The starting design is a nanobody, a single antibody domain of 114 residues, and it has no well-defined way of sitting on its target: the prediction cannot place it with confidence. That target is small ribosomal subunit protein bS20, from the bacterial candidate phyla.

Target sequence: MPIKDAGKKDVRQNERRQVRNLRKKRELHDLIQDFDNAIKDEKFAEAEQMLPTIQKKLDKASNSFLKRGRAQRKVSRLNKRLNTAKASA

Starting design: QVQLVESGGGLVQAGGSLRLSCAASGSTFSEYDAGWYRQAPGKQRELVAAIDDVGKTEYADSVKGRFTLSRDNAKNTVYLQMNSLKPEDTAVYYCNVGDYLDYWGQGTQVTVSS

Every structure and outcome here comes from a computer prediction, and none from a binding experiment. Each mutant is made from the running best and compared with it, so ranking higher means better predicted binding. Residues are numbered sequentially along each chain, without an antibody numbering scheme. All edits are in the binder, whose variable loops are called CDR1, CDR2 and CDR3.

## Mutant 1: T28F

T28F, in CDR1, ranks far higher than the starting design and becomes the running best. With Thr28 there is no reliable pose from which to read contacts. With Phe28 the binder settles, and the new ring lies against Arg81 on a target helix. Arginine offers a flat guanidinium group and a hydrocarbon stem, both good partners for an aromatic ring, so this contact plausibly helps fix the binder in place.

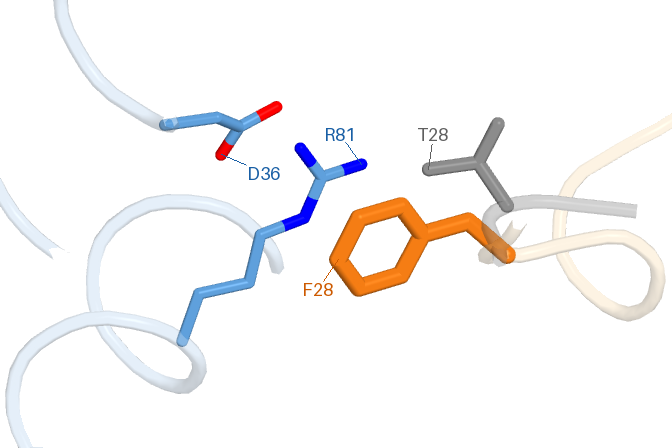
T28F near target Asp36 and Arg81, with the old side chain in gray, the new one in orange and the target's residues in blue. Throughout, dashed lines are the polar contacts of just the one model drawn; the discussion ignores those that don't recur across predictions.

## Mutant 2: D99E

Lengthening an acidic CDR3 residue with D99E gives a mutant that ranks higher, and the edit is carried forward. Asp99 already forms a salt bridge with target Lys74. Glu99 keeps it and also packs against that lysine, probably thanks to its extra methylene group.

Other contacts adjust too. The binder's Tyr100 trades target Phe65 for Ile32, its Leu101 picks up target Arg26, and its Asp53 stops packing against target Arg70. The benefit may therefore lie partly in how the whole loop sits.

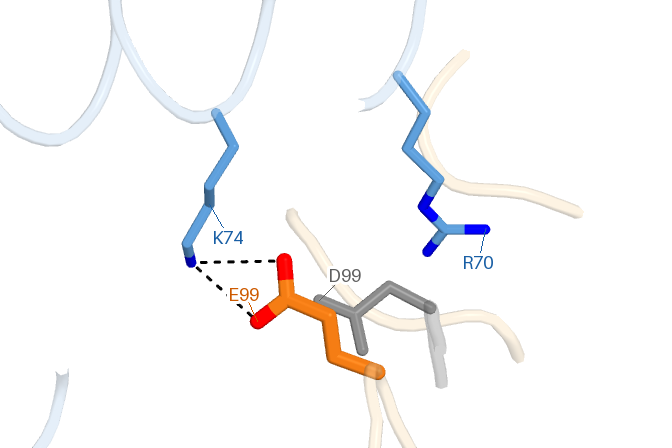
D99E beside target Arg70 and Lys74.

## Mutant 3: L101I

The CDR3 edit L101I also ranks higher and joins the running best. Leu101 lies against Lys25, Arg26 and His29 on a target helix. Ile101 keeps Arg26 and His29 but lets go of Lys25, while the neighboring Tyr100 gains contact with His29. Isoleucine is the same size as leucine but branches closer to the backbone, which suggests that the gain comes from a better-fitting shape.

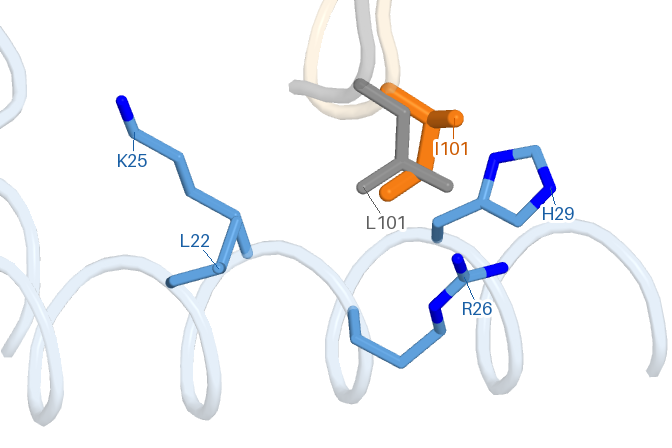
L101I among target Leu22, Lys25, Arg26 and His29.

## Mutant 4: I101P

With I101P the design ranks far lower, and Ile101 stays. The pose shifts: where isoleucine rests on target Arg26 and His29, proline meets His29, Ile32 and Gln33, farther along the helix. The effects reach well beyond the edit. The binder's Glu31 loses its backbone hydrogen bond to target Arg70 and its salt bridge with Lys74, and Glu99 no longer packs on Lys74. Proline restricts the backbone and has no amide hydrogen, so it probably forces CDR3 into a shape that unseats the rest of the interface.

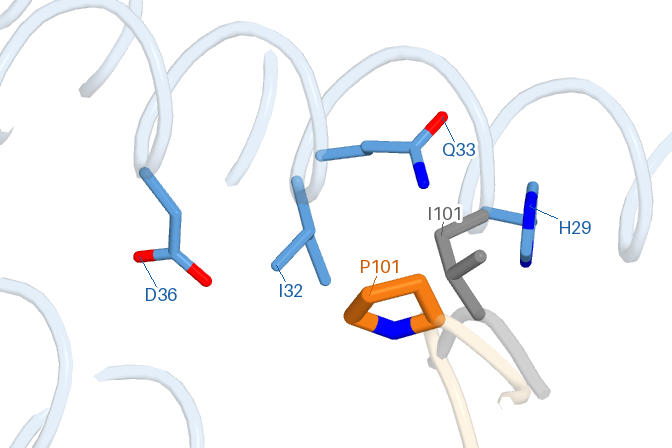
I101P with target His29, Ile32, Gln33 and Asp36, showing the old binder laid onto the new pose.

## Mutant 5: Y100F

Y100F removes a hydroxyl group from CDR3 and ranks about level with the running best, so it is not adopted. Tyr100 nestles against target Lys25, Leu28, His29 and Ile32. Phe100 gives up His29, keeps the others, and reaches target Leu58 and Leu66. The shared ring seems to be what suits this largely hydrophobic patch, and the added leucine contacts bring no net gain.

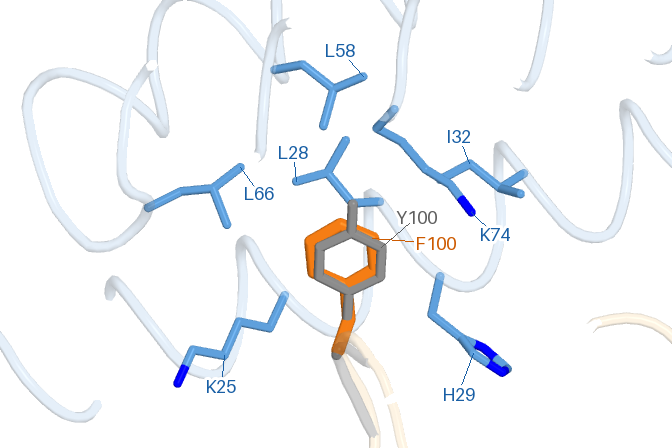
Y100F surrounded by target Lys25, Leu28, His29, Ile32, Leu58, Leu66 and Lys74.

## Mutant 6: E99D

Returning to aspartate with E99D ranks far lower, and the running best keeps Glu99. The salt bridge to target Lys74 survives, but the packing against that lysine disappears. A new contact between the binder's Ile101 and target Lys25 does not make up for it. Since the charge is unchanged, the likely lesson is that reach matters: glutamate is long enough to lie along the lysine as well as pair with its tip.

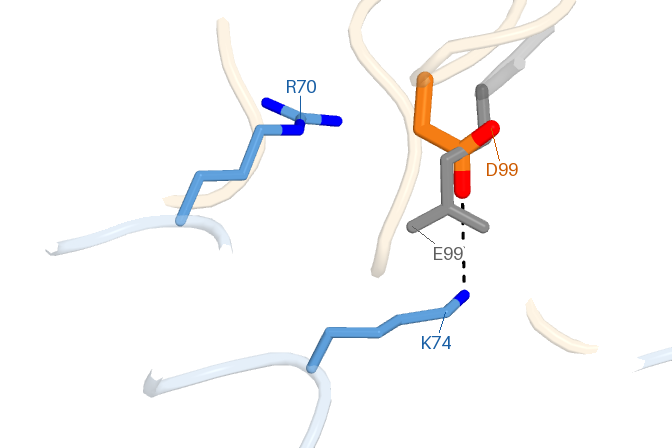
E99D next to target Arg70 and Lys74.

## Mutant 7: Y32K

Y32K, in CDR1, ranks higher and becomes the new running best. The binder's Tyr32 only grazes target Arg70, and Lys32 does no more, so the contacts do not explain the improvement. Nor does simple charge matching, since the edit puts a positive side chain near an arginine. An indirect effect on the loop is possible, but remains a guess.

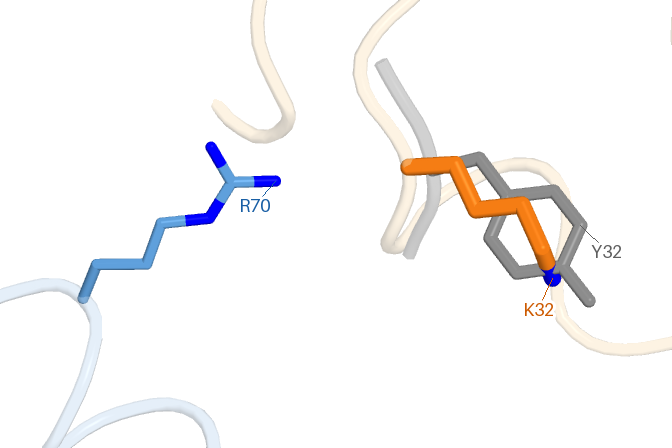
Y32K near target Arg70.

## Mutant 8: N96M

Swapping a polar side chain for a hydrophobic one with N96M leaves the ranking essentially unchanged. Neither Asn96 nor Met96, at the base of CDR3, makes lasting contact with the target. Methionine apparently has nothing there to pack against, and the running best retains asparagine.

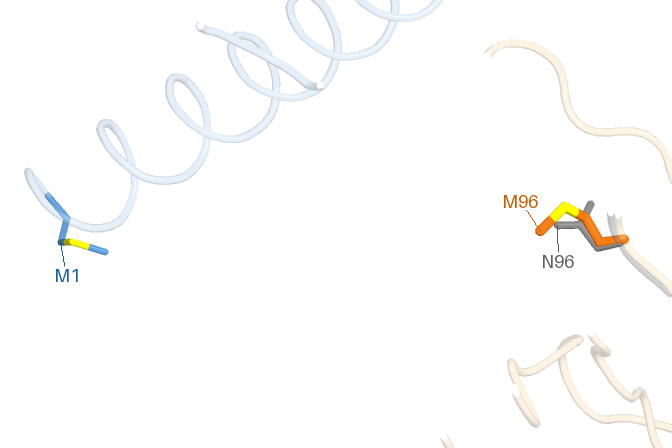
N96M shown with target Met1.

## Mutant 9: E99D

E99D, now made in the design carrying Lys32, ranks far lower and is dropped. Once more Asp99 holds the salt bridge with target Lys74 but lacks the packing that Glu99 provides. This time the binder's Tyr100 comes against Lys74 and loses target His29. The neighbors respond differently from those in mutant 6, yet the outcome is the same, which supports the idea that the length of residue 99 itself matters.

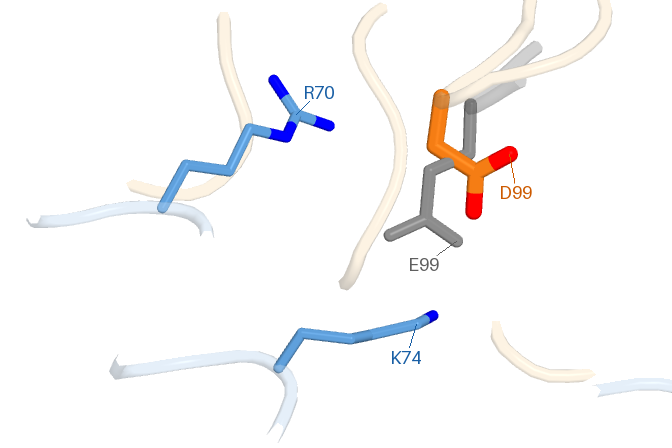
E99D in the design carrying Lys32, with target Arg70 and Lys74.

## Mutant 10: E58Q

The CDR2 edit E58Q ranks much the same as the running best and is not kept. Glu58 has no persistent partner on the target, and Gln58 merely brushes Ile3 near the target's N-terminus. Removing a negative charge might seem costly against a protein so rich in lysine and arginine, but this one forms no steady salt bridge and appears dispensable.

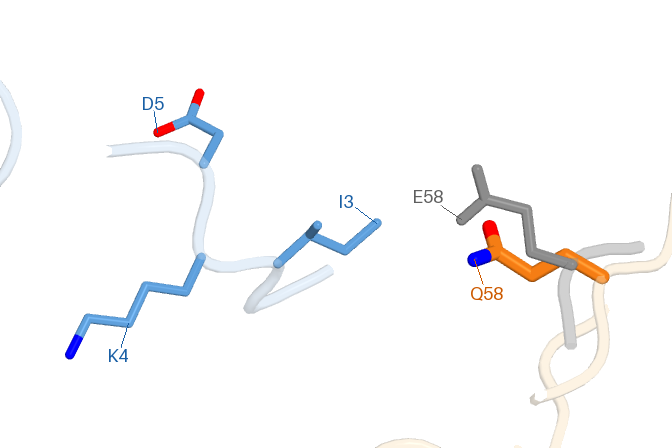
E58Q near target Ile3, Lys4 and Asp5.

## Mutant 11: D53M

D53M, also in CDR2, ranks far lower, so Asp53 remains. The aspartate forms salt bridges with target Arg70, Arg73 and Arg77, which line one face of a helix. With Met53 the binder can no longer be placed with confidence. Methionine could in principle lie against an arginine stem, but it cannot balance the clustered positive charge, and losing that pairing probably removes an anchor for the whole pose.

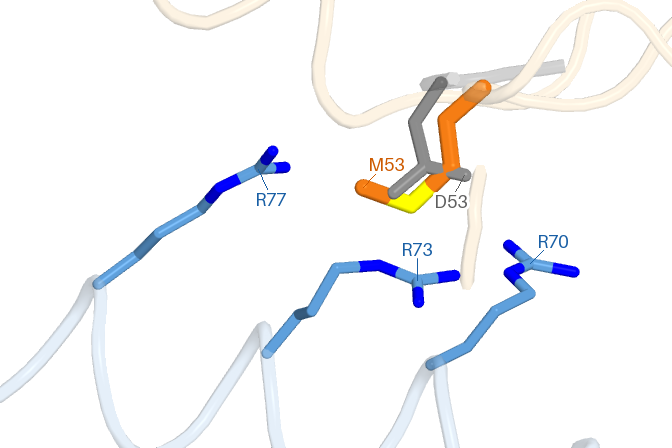
D53M facing target Arg70, Arg73 and Arg77.

## Mutant 12: A50N

There is no real change in rank with A50N, and the edit is left behind. Ala50, at the start of CDR2, makes no steady contact with the target, and neither does the larger, polar Asn50. Its amide could form hydrogen bonds, but evidently finds no lasting partner across the interface.

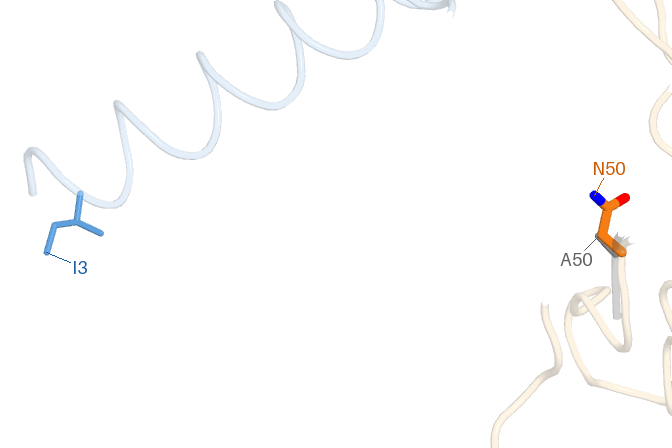
A50N shown with target Ile3.

## Mutant 13: E58R

Reversing a charge with E58R ranks about even with the running best, which keeps Glu58. Like the glutamate, Arg58 forms no stable contact with the target. Elsewhere the binder's Asp53 gains packing against target Arg70, without a clear benefit. Acidic, neutral and basic side chains all fare alike at position 58, which suggests that it lies outside the working interface.

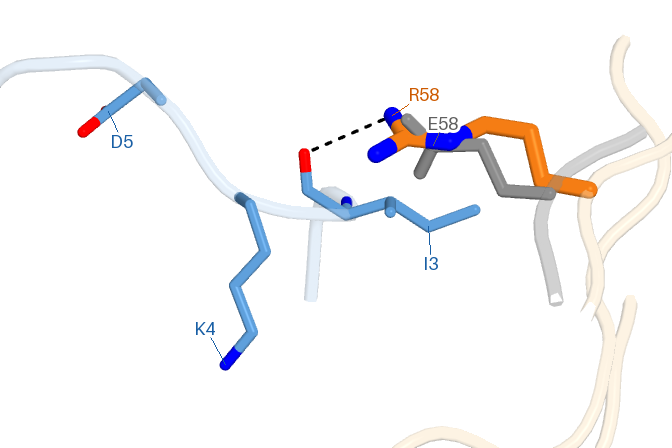
E58R near target Ile3, Lys4 and Asp5.

## Mutant 14: D53L

The D53L mutant ranks far lower and is discarded. In place of the salt bridges from Asp53 to target Arg70, Arg73 and Arg77, there is no dependable pose at all. Leucine branches at the same point as aspartate and has a similar outline, but ends in methyl groups instead of charged oxygens. Approximating the shape thus seems insufficient in such a positive site.

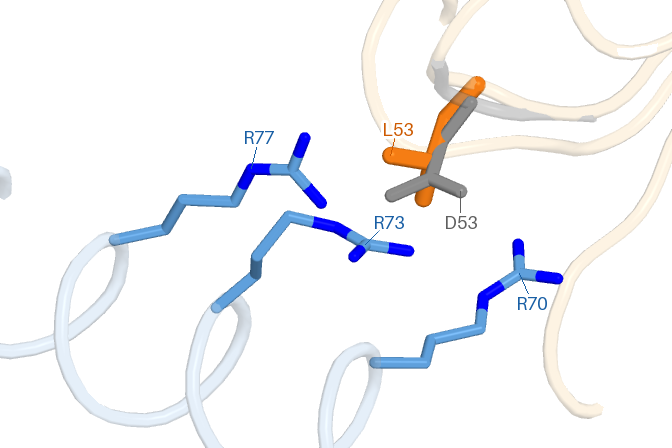
D53L with target Arg70, Arg73 and Arg77, showing the mutant laid onto the earlier design's pose.

## Mutant 15: Y100F

Y100F, this time alongside the binder's Lys32, ranks on a par with the running best, and Tyr100 stays. The contacts change just as in mutant 5: the ring remains against target Lys25, Leu28 and Ile32, leaves His29, and meets Leu58 and Leu66. In both backgrounds, either aromatic residue appears to serve this patch equally well.

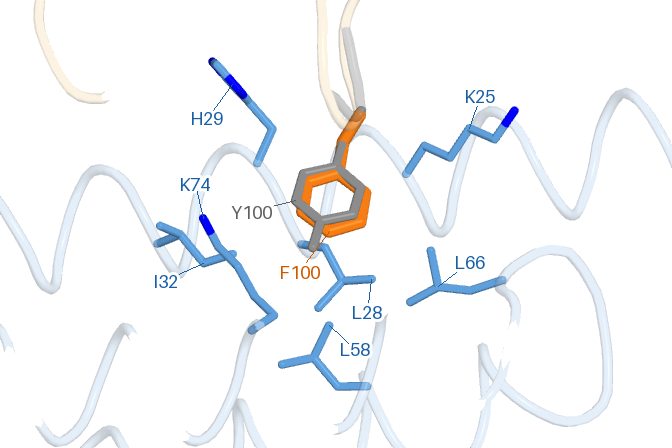
Y100F in the design carrying Lys32, among target Lys25, Leu28, His29, Ile32, Leu58, Leu66 and Lys74.

## Mutant 16: A50V

Adding hydrophobic bulk through A50V ranks neither clearly higher nor lower, so the running best is unchanged. Val50, like Ala50, has no consistent contact with the target. Together with the asparagine mutant, this suggests that the position tolerates a somewhat larger side chain, polar or not, but gains nothing from it.

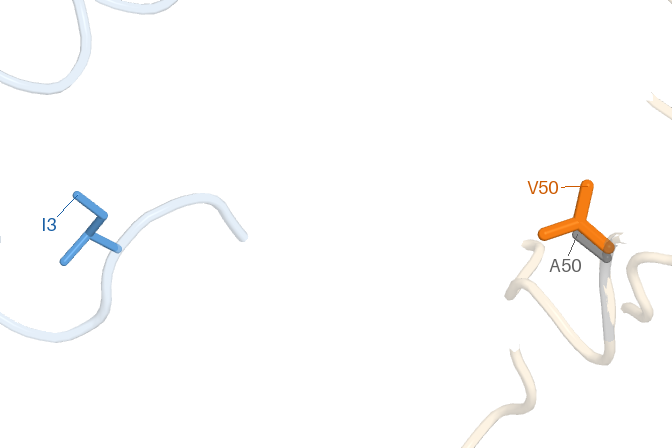
A50V shown with target Ile3.

## Mutant 17: E99G

E99G ranks far lower and is not carried forward. Glu99 both packs against target Lys74 and pairs with its charge. Glycine has no side chain to do either, and the predicted pose becomes uncertain. Glycine may also loosen CDR3, an effect that cannot be separated here from the lost contacts. Aspartate at this position at least preserves the salt bridge and a defined pose.

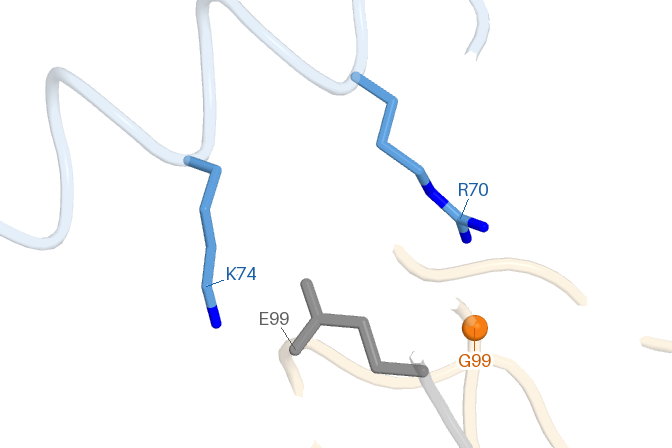
E99G beside target Arg70 and Lys74.

## Mutant 18: F28M

With F28M the design ranks lower, and Phe28 is retained. Methionine still packs against target Arg81, as phenylalanine does, but other contacts give way: the binder's Asp53 loses its salt bridge with target Arg70, and Glu99 stops packing on Lys74. A rigid, flat ring may hold the binder in register better than a flexible chain can. That reading also fits the unsettled starting design, with its small Thr28.

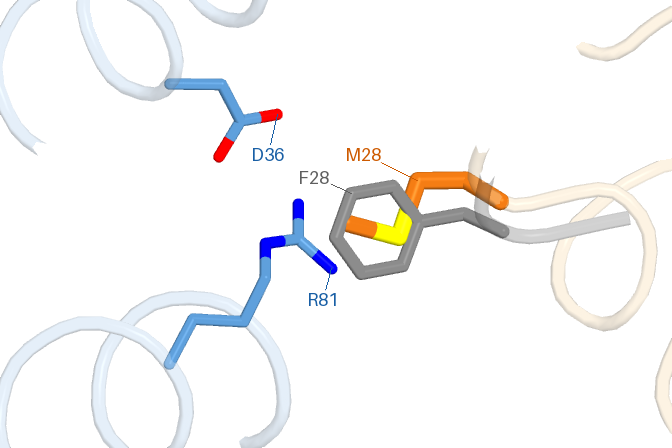
F28M near target Asp36 and Arg81.

## Mutant 19: D53S

Placing a small polar residue in CDR2 with D53S ranks far lower, and the running best keeps Asp53. Where aspartate pairs with target Arg70, Arg73 and Arg77, serine makes only glancing contact with Arg77. The binder's Glu31 also loses its backbone hydrogen bond to Arg70. Serine, methionine and leucine differ in size and polarity but all lack a negative charge, the likeliest common reason for their large drops.

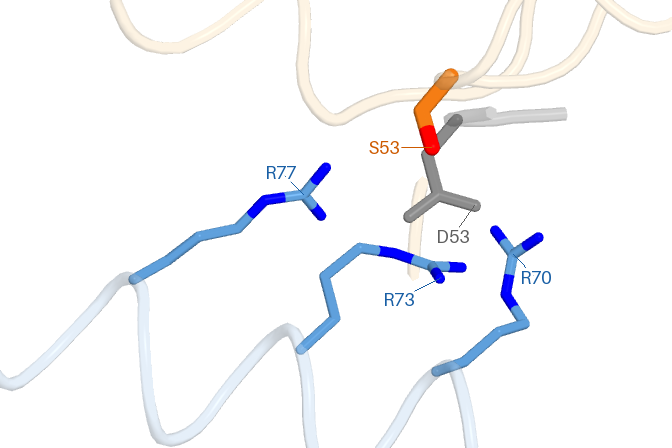
D53S facing target Arg70, Arg73 and Arg77.

## The resulting design

The best design overall is mutant 7, which carries T28F/Y32K/D99E/L101I. It ranks far higher than the starting design, and its interface is predicted with confidence.

Final design: QVQLVESGGGLVQAGGSLRLSCAASGSFFSEKDAGWYRQAPGKQRELVAAIDDVGKTEYADSVKGRFTLSRDNAKNTVYLQMNSLKPEDTAVYYCNVGEYIDYWGQGTQVTVSS

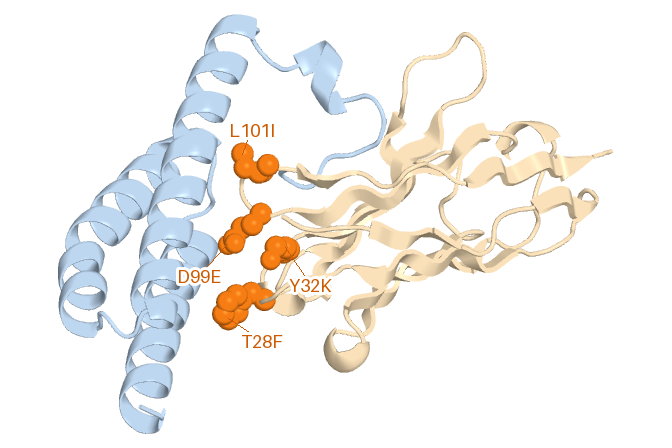
The whole final complex, with the target in pale blue, the binder in pale orange and the side chains that differ from the start as orange spheres.

## What this target wants from a binder

The predictions favor acidic side chains directed at the helical face formed by target Arg70, Arg73, Lys74, Arg77 and Arg81. The binder needs Asp53 to meet the arginine cluster, and at position 99 it does best with glutamate, long enough to pack against Lys74 while forming a salt bridge. An aromatic ring at position 28 is favored against Arg81.

Several unedited binder residues share this face, although their individual importance is untested. Glu31 forms salt bridges with Lys74 and Arg81, packs on Arg77 and makes a backbone hydrogen bond to Arg70. Asp33 pairs with Arg70, and Val54 rests on Arg73. Lys56 sits close to the like charge of Lys67 in a target loop, a possible liability.

On the helix running through target Lys25 to Ile32, the predictions favor well-shaped hydrophobic side chains from CDR3: tyrosine or phenylalanine at binder position 100, and isoleucine at 101 against Arg26 and His29. Lysine is preferred to tyrosine at binder position 32, for reasons the contacts leave open, while the substitutions tried at 50, 58 and 96 make little difference.

The changes to avoid, by these predictions, are removing the charge at binder position 53, shortening or removing the side chain at 99, putting proline at 101, and giving up the ring at 28.